Designing an antibody against an XRE family transcriptional regulator

The target, an XRE family transcriptional regulator from Bacillales: MRKIRNNLKSLLESKGWEQKKLSEVTGIREATISDMCRNINKMYSRQVLEKIADALEIDDINKIIEIENG

The starting antibody Fv, with heavy (HC) and light (LC) chains each numbered sequentially: VH: QVQLVQSGGGVVQPRRSLRLSCAASGFTLYDSDMHWVRQAPGKGLEWVAVISPRSGDTYYADSVKGRFTVSRDNSKNTLYLQMNSLRAEDTSVYYCARREVLLGSDGRFGYFSDTWGQGTLVTVSS VL: QPVLTQPPSASGSPGQRVTISCSGSSSNIGSSNVNWYQQLPGTAPKLLIYSNNERASGVPDRFSGSKSGTSASLAISGLQSEDEAVYYCAARAGSDSRSVVFGGGTKLTVL

Structure prediction before any mutation:
Amino acid sequence: MRKIRNNLKSLLESKGWEQKKLSEVTGIREATISDMCRNINKMYSRQVLEKIADALEIDDINKIIEIENG
Amino acid sequence: QVQLVQSGGGVVQPRRSLRLSCAASGFTLYDSDMHWVRQAPGKGLEWVAVISPRSGDTYYADSVKGRFTVSRDNSKNTLYLQMNSLRAEDTSVYYCARREVLLGSDGRFGYFSDTWGQGTLVTVSS
Amino acid sequence: QPVLTQPPSASGSPGQRVTISCSGSSSNIGSSNVNWYQQLPGTAPKLLIYSNNERASGVPDRFSGSKSGTSASLAISGLQSEDEAVYYCAARAGSDSRSVVFGGGTKLTVL
């Protein structure tokens, strides 16, 4: 069975960004960003993913979310 | 309807200053990635500067860094370009544009400017 | 001097197909999507193609875009006199930069 997970925590660490910084740039609630970094979200809004990509200059959705084999 | 209306251009002497305005309607400028692009007479497009949504972080082309400043007044939904220490090579039509992002069906994010102001001519001449 | 290389001019007769090339590097076209803008004399640029091959709203399907490696191409089939304009390619300029790089523009003449 395949599962979806996100790499937001790793992305923020590589950019040297705190969750608060991403919240400020994107307008996404800090609680939502915290839940994503803990990989506990059941759903990912297209708009949230687009805002994150815009803030972090990401071209490929697979850098943010991916299918976990296993 | 989404629109950008520009003002503030004109003829100015070298080493002087000028401020361009770009008034937005139909969307919230504070939440938008806003760019300035210029075009010298008979020449191509040159990216100038950007201000990021919300936090307001700014980035500049090397040709204008230290002389130009992007700012916004969120209560007036208006973007500004403050141009100091103007040089003859700054003579251009200046455009403001909104960058948009869209997740495509191929899993890639597209970044593009679909909304442009009408352009404002700045002539730097003695 | 433009970072992306386009031919300075192109021409075709009505009804013909013309292509406009755009050559870049691994840091721009090779790593990000390409947009195309049409600029009629005295007007602001108008978005024509985004994300390499997606037409903007209201753009006829005779306009198409493609990308391969570090190069992109705009094709215009069924050429019409109103297609006479300057065409610019554009892409992002590297990681963590919000800057945009443009081609030098291609002036299309309809004979």

All structures and binding effects described here are computed predictions, not measurements.

The starting design is the first reference. HC Leu103 in CDR-H3 packs against target Glu50 and Ile61, and its backbone hydrogen-bonds to Glu50. What happens on mutating leucine 103 to isoleucine?

Result: The modelled interaction gets much weaker, and no reliable binding mode emerges. Isoleucine branches closer to the backbone, so shape probably matters here as well as hydrophobicity.

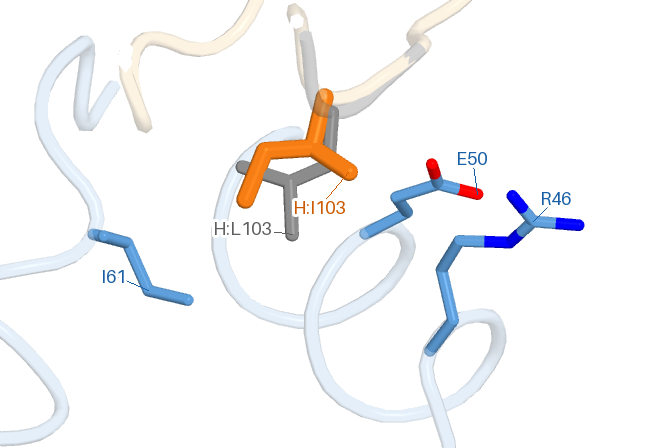
HC leucine 103 to isoleucine near target Arg46, Glu50 and Ile61, with the old side chain gray, the new one orange and the target blue. Here and below, any dashes link polar atoms that lie close in one sampled model; the text counts only contacts that most of the models share.

Neighboring HC Leu102 only grazes target Arg46 and Glu50. How does leucine 102 to phenylalanine fare?

Result: The calculation strongly disfavors it and cannot place the antibody with confidence. Such faint original contacts do not explain the loss.

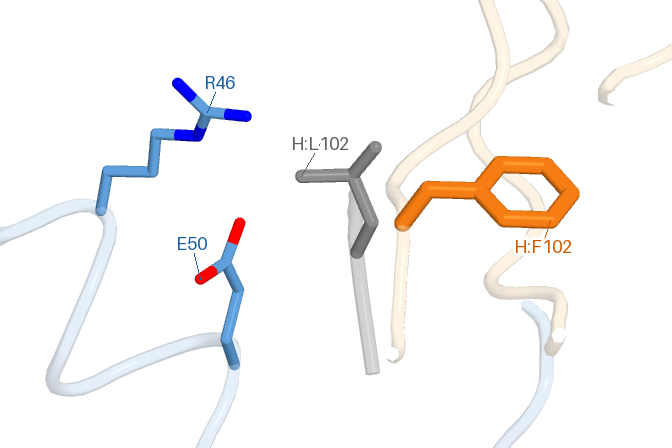
HC leucine 102 to phenylalanine, with target Arg46 and Glu50.

In CDR-H2, HC Ser52 has no lasting contact and HC Pro53 brushes target Glu24 and Val25. In CDR-H3, HC Tyr111 rests on target Asp54 and hydrogen-bonds to the backbone of Ala53 and Ile58. What if one step changes serine 52 to tryptophan, proline 53 to threonine and tyrosine 111 to phenylalanine?

Result: The combination is predicted to be highly deleterious, leaving the binding mode uncertain. Losing the tyrosine hydroxyl is a plausible cause, though no mutation is isolated.

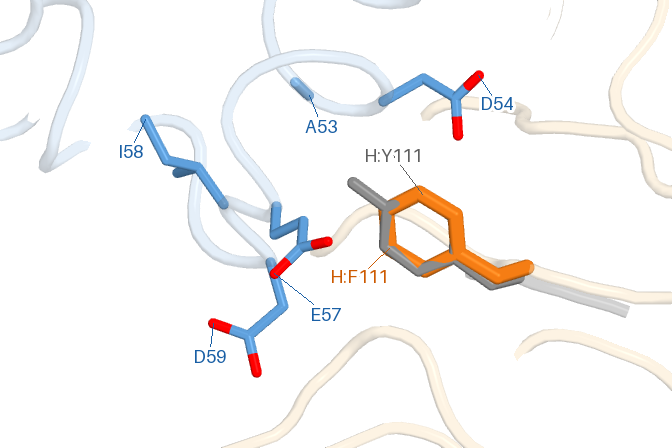
HC tyrosine 111 to phenylalanine, with target Ala53, Asp54 and Glu57 to Asp59.

LC Ser32 in CDR-L1 just reaches target Asp59. What if LC serine 32 to histidine accompanies HC serine 52 to tryptophan and HC tyrosine 111 to phenylalanine?

Result: The modelled interface deteriorates sharply, again without a dependable placement. Suspicion falls on the two HC mutations shared with the previous step, but does not separate them.

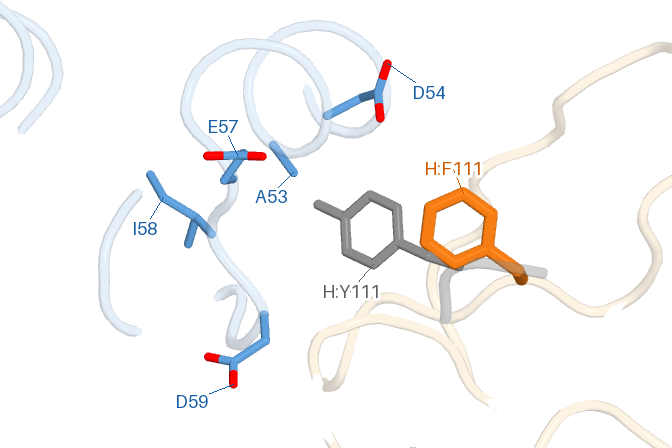
HC tyrosine 111 to phenylalanine beside target Ala53, Asp54 and Glu57 to Asp59.

HC Asp33 in CDR-H1 sits near the like charges of target Asp54 and Glu57. How does aspartate 33 to threonine do alongside HC serine 52 to tryptophan and HC leucine 102 to glutamate, at positions with little or no contact?

Result: This variant is predicted to bind more tightly and becomes the reference. HC Thr33 hydrogen-bonds to target Asp54, HC Trp52 packs against target Trp17 and Glu57, and HC Glu102 stays peripheral. Relieved repulsion and added packing may both help, but credit belongs to the set.

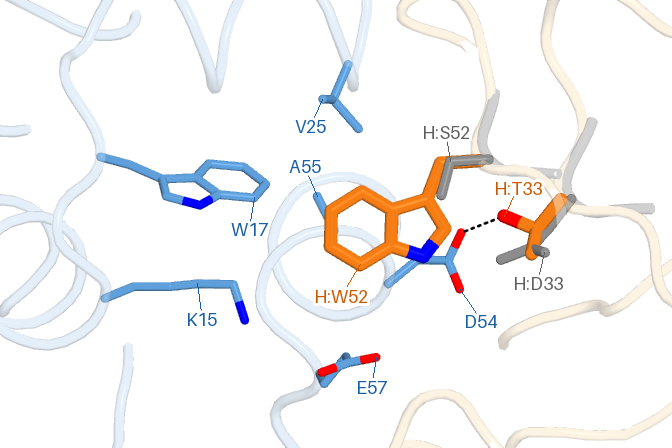
HC serine 52 to tryptophan and aspartate 33 to threonine, with target residues including Trp17, Asp54 and Glu57.

HC Arg54 lies along target Glu24 to Gly27, hydrogen-bonding to the Glu24 backbone, while LC Arg98 skims target Glu57. What follows from HC arginine 54 to leucine and LC arginine 98 to isoleucine, plus HC tyrosine 111 to phenylalanine at target Ala53, Asp54 and Ile58?

Result: Predicted binding is far weaker. All three replacements pack against the target, but the hydrogen bonds from HC positions 54 and 111 vanish. Trading polar and positive groups for hydrocarbon probably suits this acidic surface poorly.

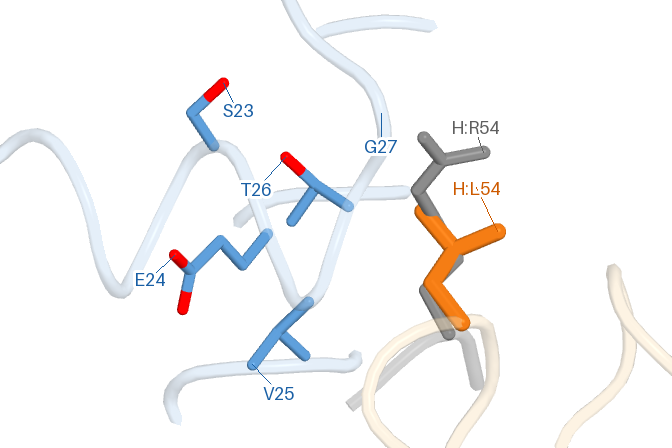
HC arginine 54 to leucine, with target Ser23 to Gly27.

LC Arg92 in CDR-L3 forms a salt bridge with target Asp59. What does arginine 92 to threonine do?

Result: The modelled interaction gets much weaker. Threonine makes no persistent contact, presumably being too short and lacking the charge. HC Arg108 pairs with target Asp59 instead, apparently without compensating.

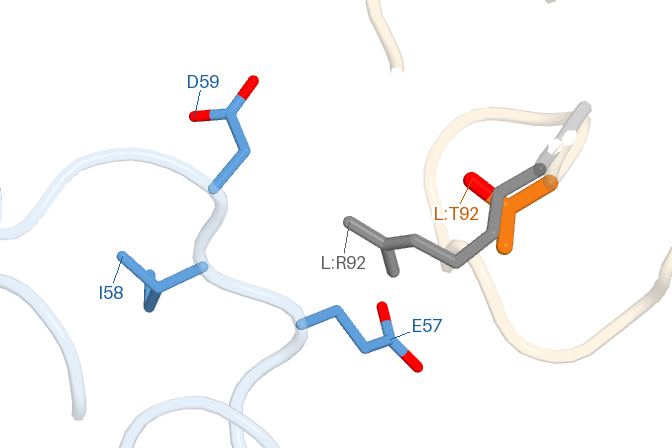
LC arginine 92 to threonine, with target Glu57, Ile58 and Asp59.

HC Phe109 nestles among target Leu49, Glu50, Ala53, Ile58 to Ile61 and Ile64, with a backbone-to-backbone hydrogen bond to Asp59. What is the effect of phenylalanine 109 to tyrosine?

Result: It is strongly disfavored by the calculation, which finds no convincing arrangement. The largely hydrophobic pocket seems to have little room or tolerance for a hydroxyl.

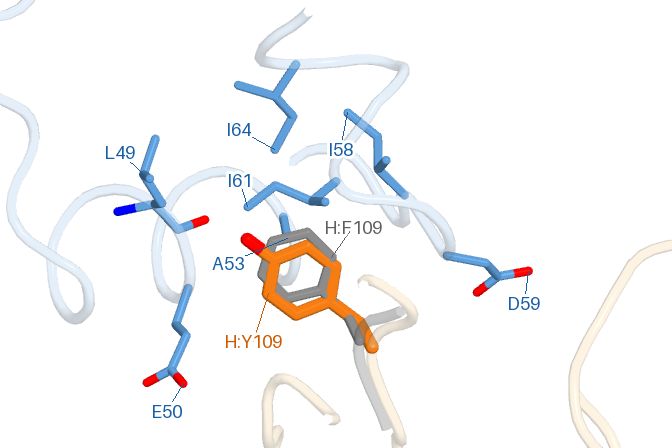
HC phenylalanine 109 to tyrosine, with target residues including Leu49, Ala53, Ile61 and Ile64.

HC Arg99 forms a salt bridge with target Asp54, near the pocket and backbone sites held by HC Phe109 and Tyr111. What about arginine 99 to asparagine, phenylalanine 109 to arginine and tyrosine 111 to threonine together?

Result: The modelled interface deteriorates severely, and its geometry becomes uncertain. Removing an ion pair, putting charge in the pocket and shortening the tyrosine could each contribute.

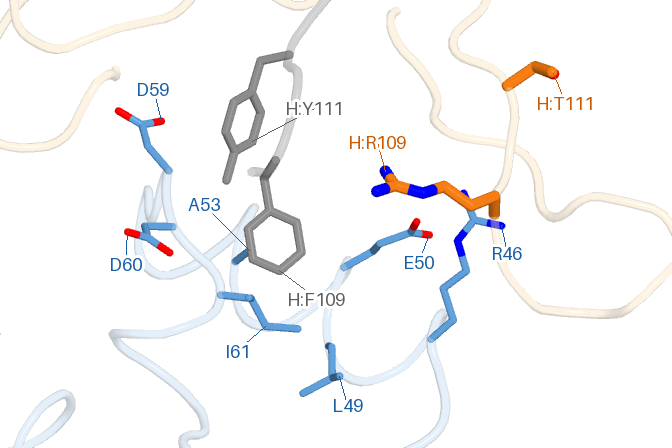
HC phenylalanine 109 to arginine and tyrosine 111 to threonine, overlaid on the reference pose near target Leu49, Ala53, Asp59 and Ile61.

LC Ser32 still makes only glancing contact with target Asp59. How does serine 32 to histidine fare alone?

Result: It is predicted to be beneficial and joins the reference. Histidine hydrogen-bonds to target Asp59, probably thanks to its longer reach, and HC Arg108 gains a salt bridge there. HC Trp52 shifts from target Trp17 to Val25. A mutation from a losing combination can thus help in another setting.

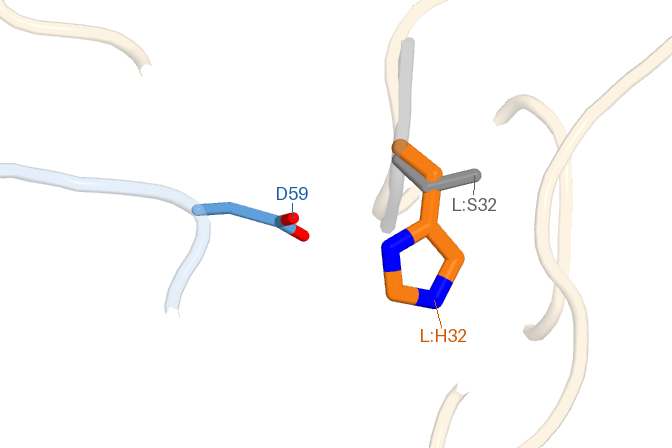
LC serine 32 to histidine, with target Asp59.

HC Leu103 now makes backbone hydrogen bonds to target Arg46 and Glu50 while packing against Glu50 and Ile61. What happens with leucine 103 to proline?

Result: The variant is predicted to bind much more weakly. Proline touches target Arg46 and Glu50 but loses the hydrogen bonds and Ile61, and HC Phe109 loses some packing, despite a new salt bridge from HC Glu102 to target Arg46. Proline's rigid ring and missing backbone NH are likely reasons.

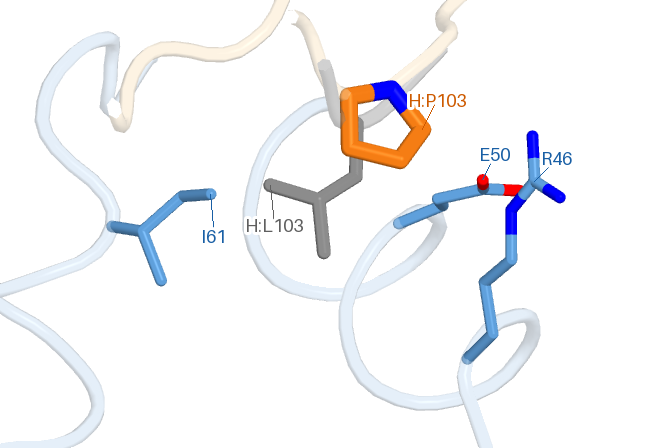
HC leucine 103 to proline, with target Arg46, Glu50 and Ile61.

HC Pro53 now leans on target Val25. What does proline 53 to threonine do by itself?

Result: The modelled interface improves, and this becomes the reference. Threonine has no lasting contact, but HC Trp52 gains hydrogen bonds to target Asp54 and HC Ser55 packs against target Val25, while LC Arg98 loses a salt bridge to target Glu57. A more flexible loop may let the neighbors settle better.

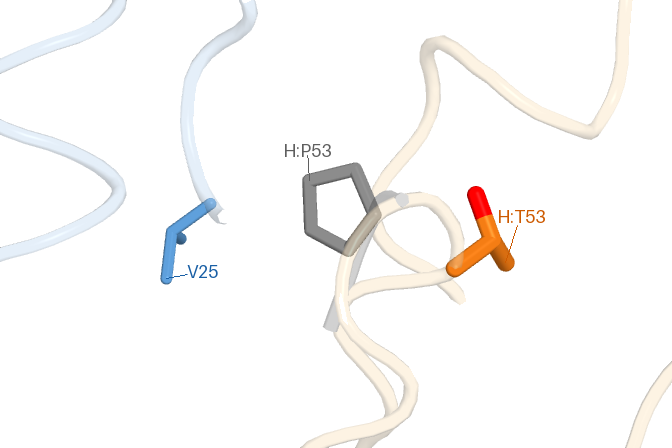
HC proline 53 to threonine, with target Val25.

HC Arg54 covers target Glu24, Val25 and Gly27, HC Phe109 fills its pocket, and LC Arg92 bridges target Glu57 and Asp59. What if HC arginine 54 to lysine, HC phenylalanine 109 to aspartate and LC arginine 92 to histidine come together?

Result: The calculation heavily disfavors the set and yields no trustworthy complex. A carboxylate in a hydrophobic pocket with an acidic rim is a likely culprit, though it is not isolated.

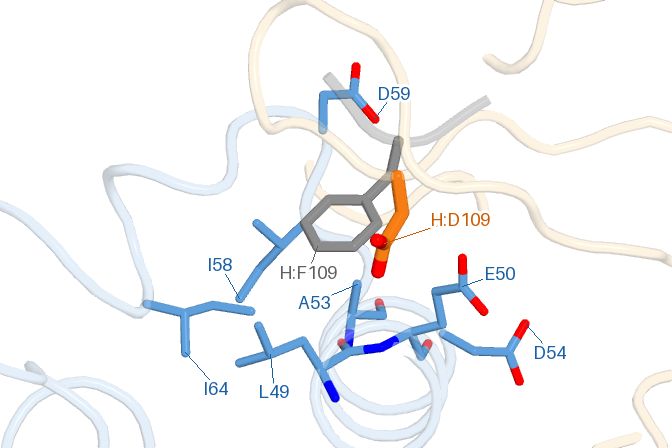
HC phenylalanine 109 to aspartate, overlaid on the reference pose near target Leu49, Glu50, Ala53, Asp59 and Ile64.

Besides its salt bridges, LC Arg92 hydrogen-bonds to the backbone of target Glu57. How does arginine 92 to isoleucine compare?

Result: The modelled interaction gets weaker. Like threonine, isoleucine loses steady contact, and LC Asp96 now lies near the like charge of target Glu57. Both substitutions suggest a need for length and positive charge.

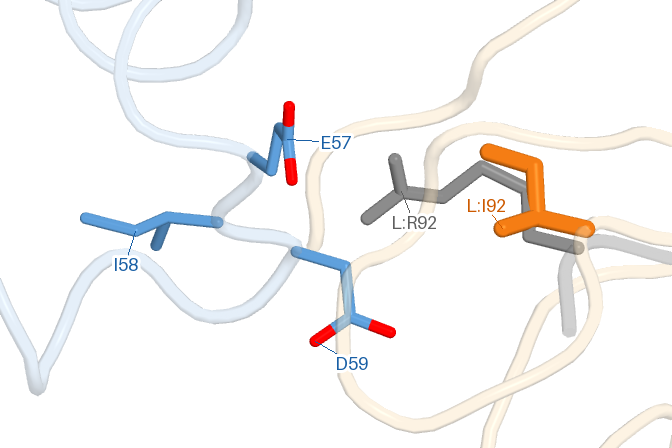
LC arginine 92 to isoleucine, with target Glu57, Ile58 and Asp59.

HC Arg108 pairs with target Asp59. What comes of arginine 108 to lysine?

Result: The mutation is predicted to be roughly neutral, so the reference keeps arginine. Lysine forms a salt bridge with target Asp60 instead, suggesting that either cation can find a partner here.

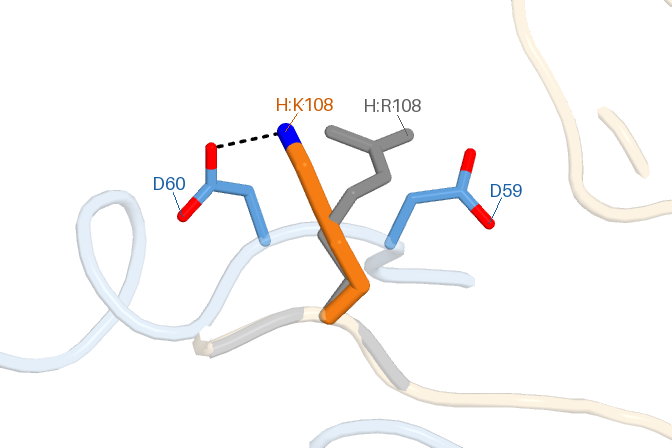
HC arginine 108 to lysine, with target Asp59 and Asp60.

HC Thr33 hydrogen-bonds to target Asp54, HC Asp57 pairs with target Lys21, and HC Leu103 contacts target Glu50 and Ile61. What about threonine 33 to asparagine, aspartate 57 to glutamate and leucine 103 to phenylalanine?

Result: Predicted binding falls steeply, with no well-defined placement. The blame cannot be divided, although a poorly fitting ring at HC 103 would agree with that position's earlier sensitivity.

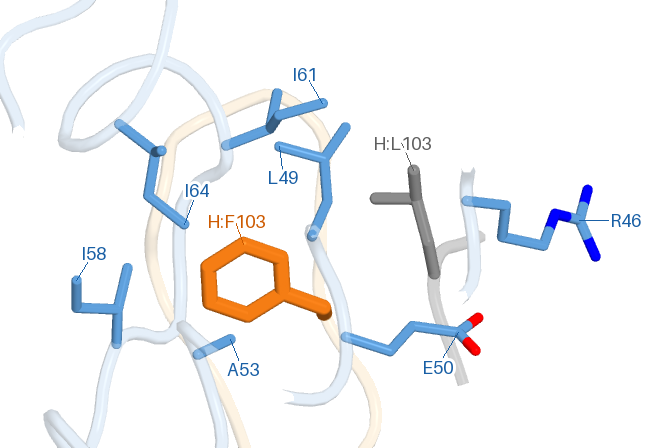
HC leucine 103 to phenylalanine, overlaid on the reference pose near target Arg46, Glu50 and Ile61.

The best design carries HC Thr33, Trp52, Thr53 and Glu102 with LC His32. It has a confidently modelled interface and is predicted to bind far more tightly than the starting design.

Its sequence: VH: QVQLVQSGGGVVQPRRSLRLSCAASGFTLYDSTMHWVRQAPGKGLEWVAVIWTRSGDTYYADSVKGRFTVSRDNSKNTLYLQMNSLRAEDTSVYYCARREVELGSDGRFGYFSDTWGQGTLVTVSS VL: QPVLTQPPSASGSPGQRVTISCSGSSSNIGSHNVNWYQQLPGTAPKLLIYSNNERASGVPDRFSGSKSGTSASLAISGLQSEDEAVYYCAARAGSDSRSVVFGGGTKLTVL

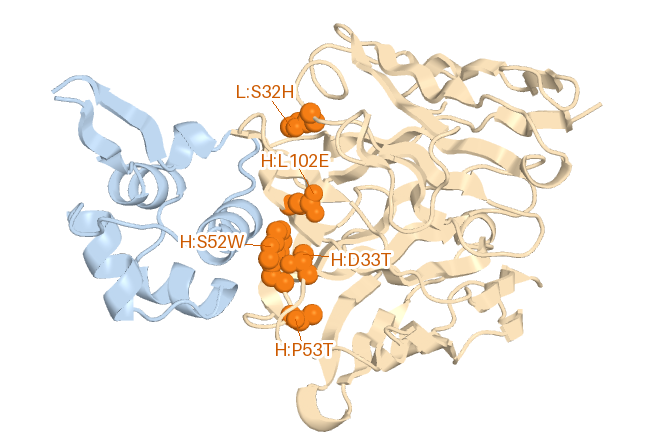
The final complex, with the target pale blue, the antibody pale orange and side chains that differ from the start as orange spheres.

The predictions favor a closely fitted hydrophobic center: phenylalanine at HC 109 among target Leu49, Ala53, Ile61 and Ile64, and leucine at HC 103 against target Glu50 and Ile61. Tyrosine at HC 111 seems worth keeping for its hydrogen bonds to the target backbone, though it is never changed alone.

Around this center, the calculations favor cations and hydrogen-bond donors. LC Arg92 and HC Arg99 meet the acidic patch of target Asp54, Glu57 and Asp59, while HC Thr33, HC Trp52 and LC His32 add hydrogen bonds. HC 108 accepts arginine or lysine, and threonine is preferred to proline at HC 53.

The predictions argue against polar groups in the HC 109 pocket, reshaping HC Leu103, phenylalanine at HC 102, shorter uncharged residues at LC 92 and, less certainly, negative charge facing target Asp54 and Glu57.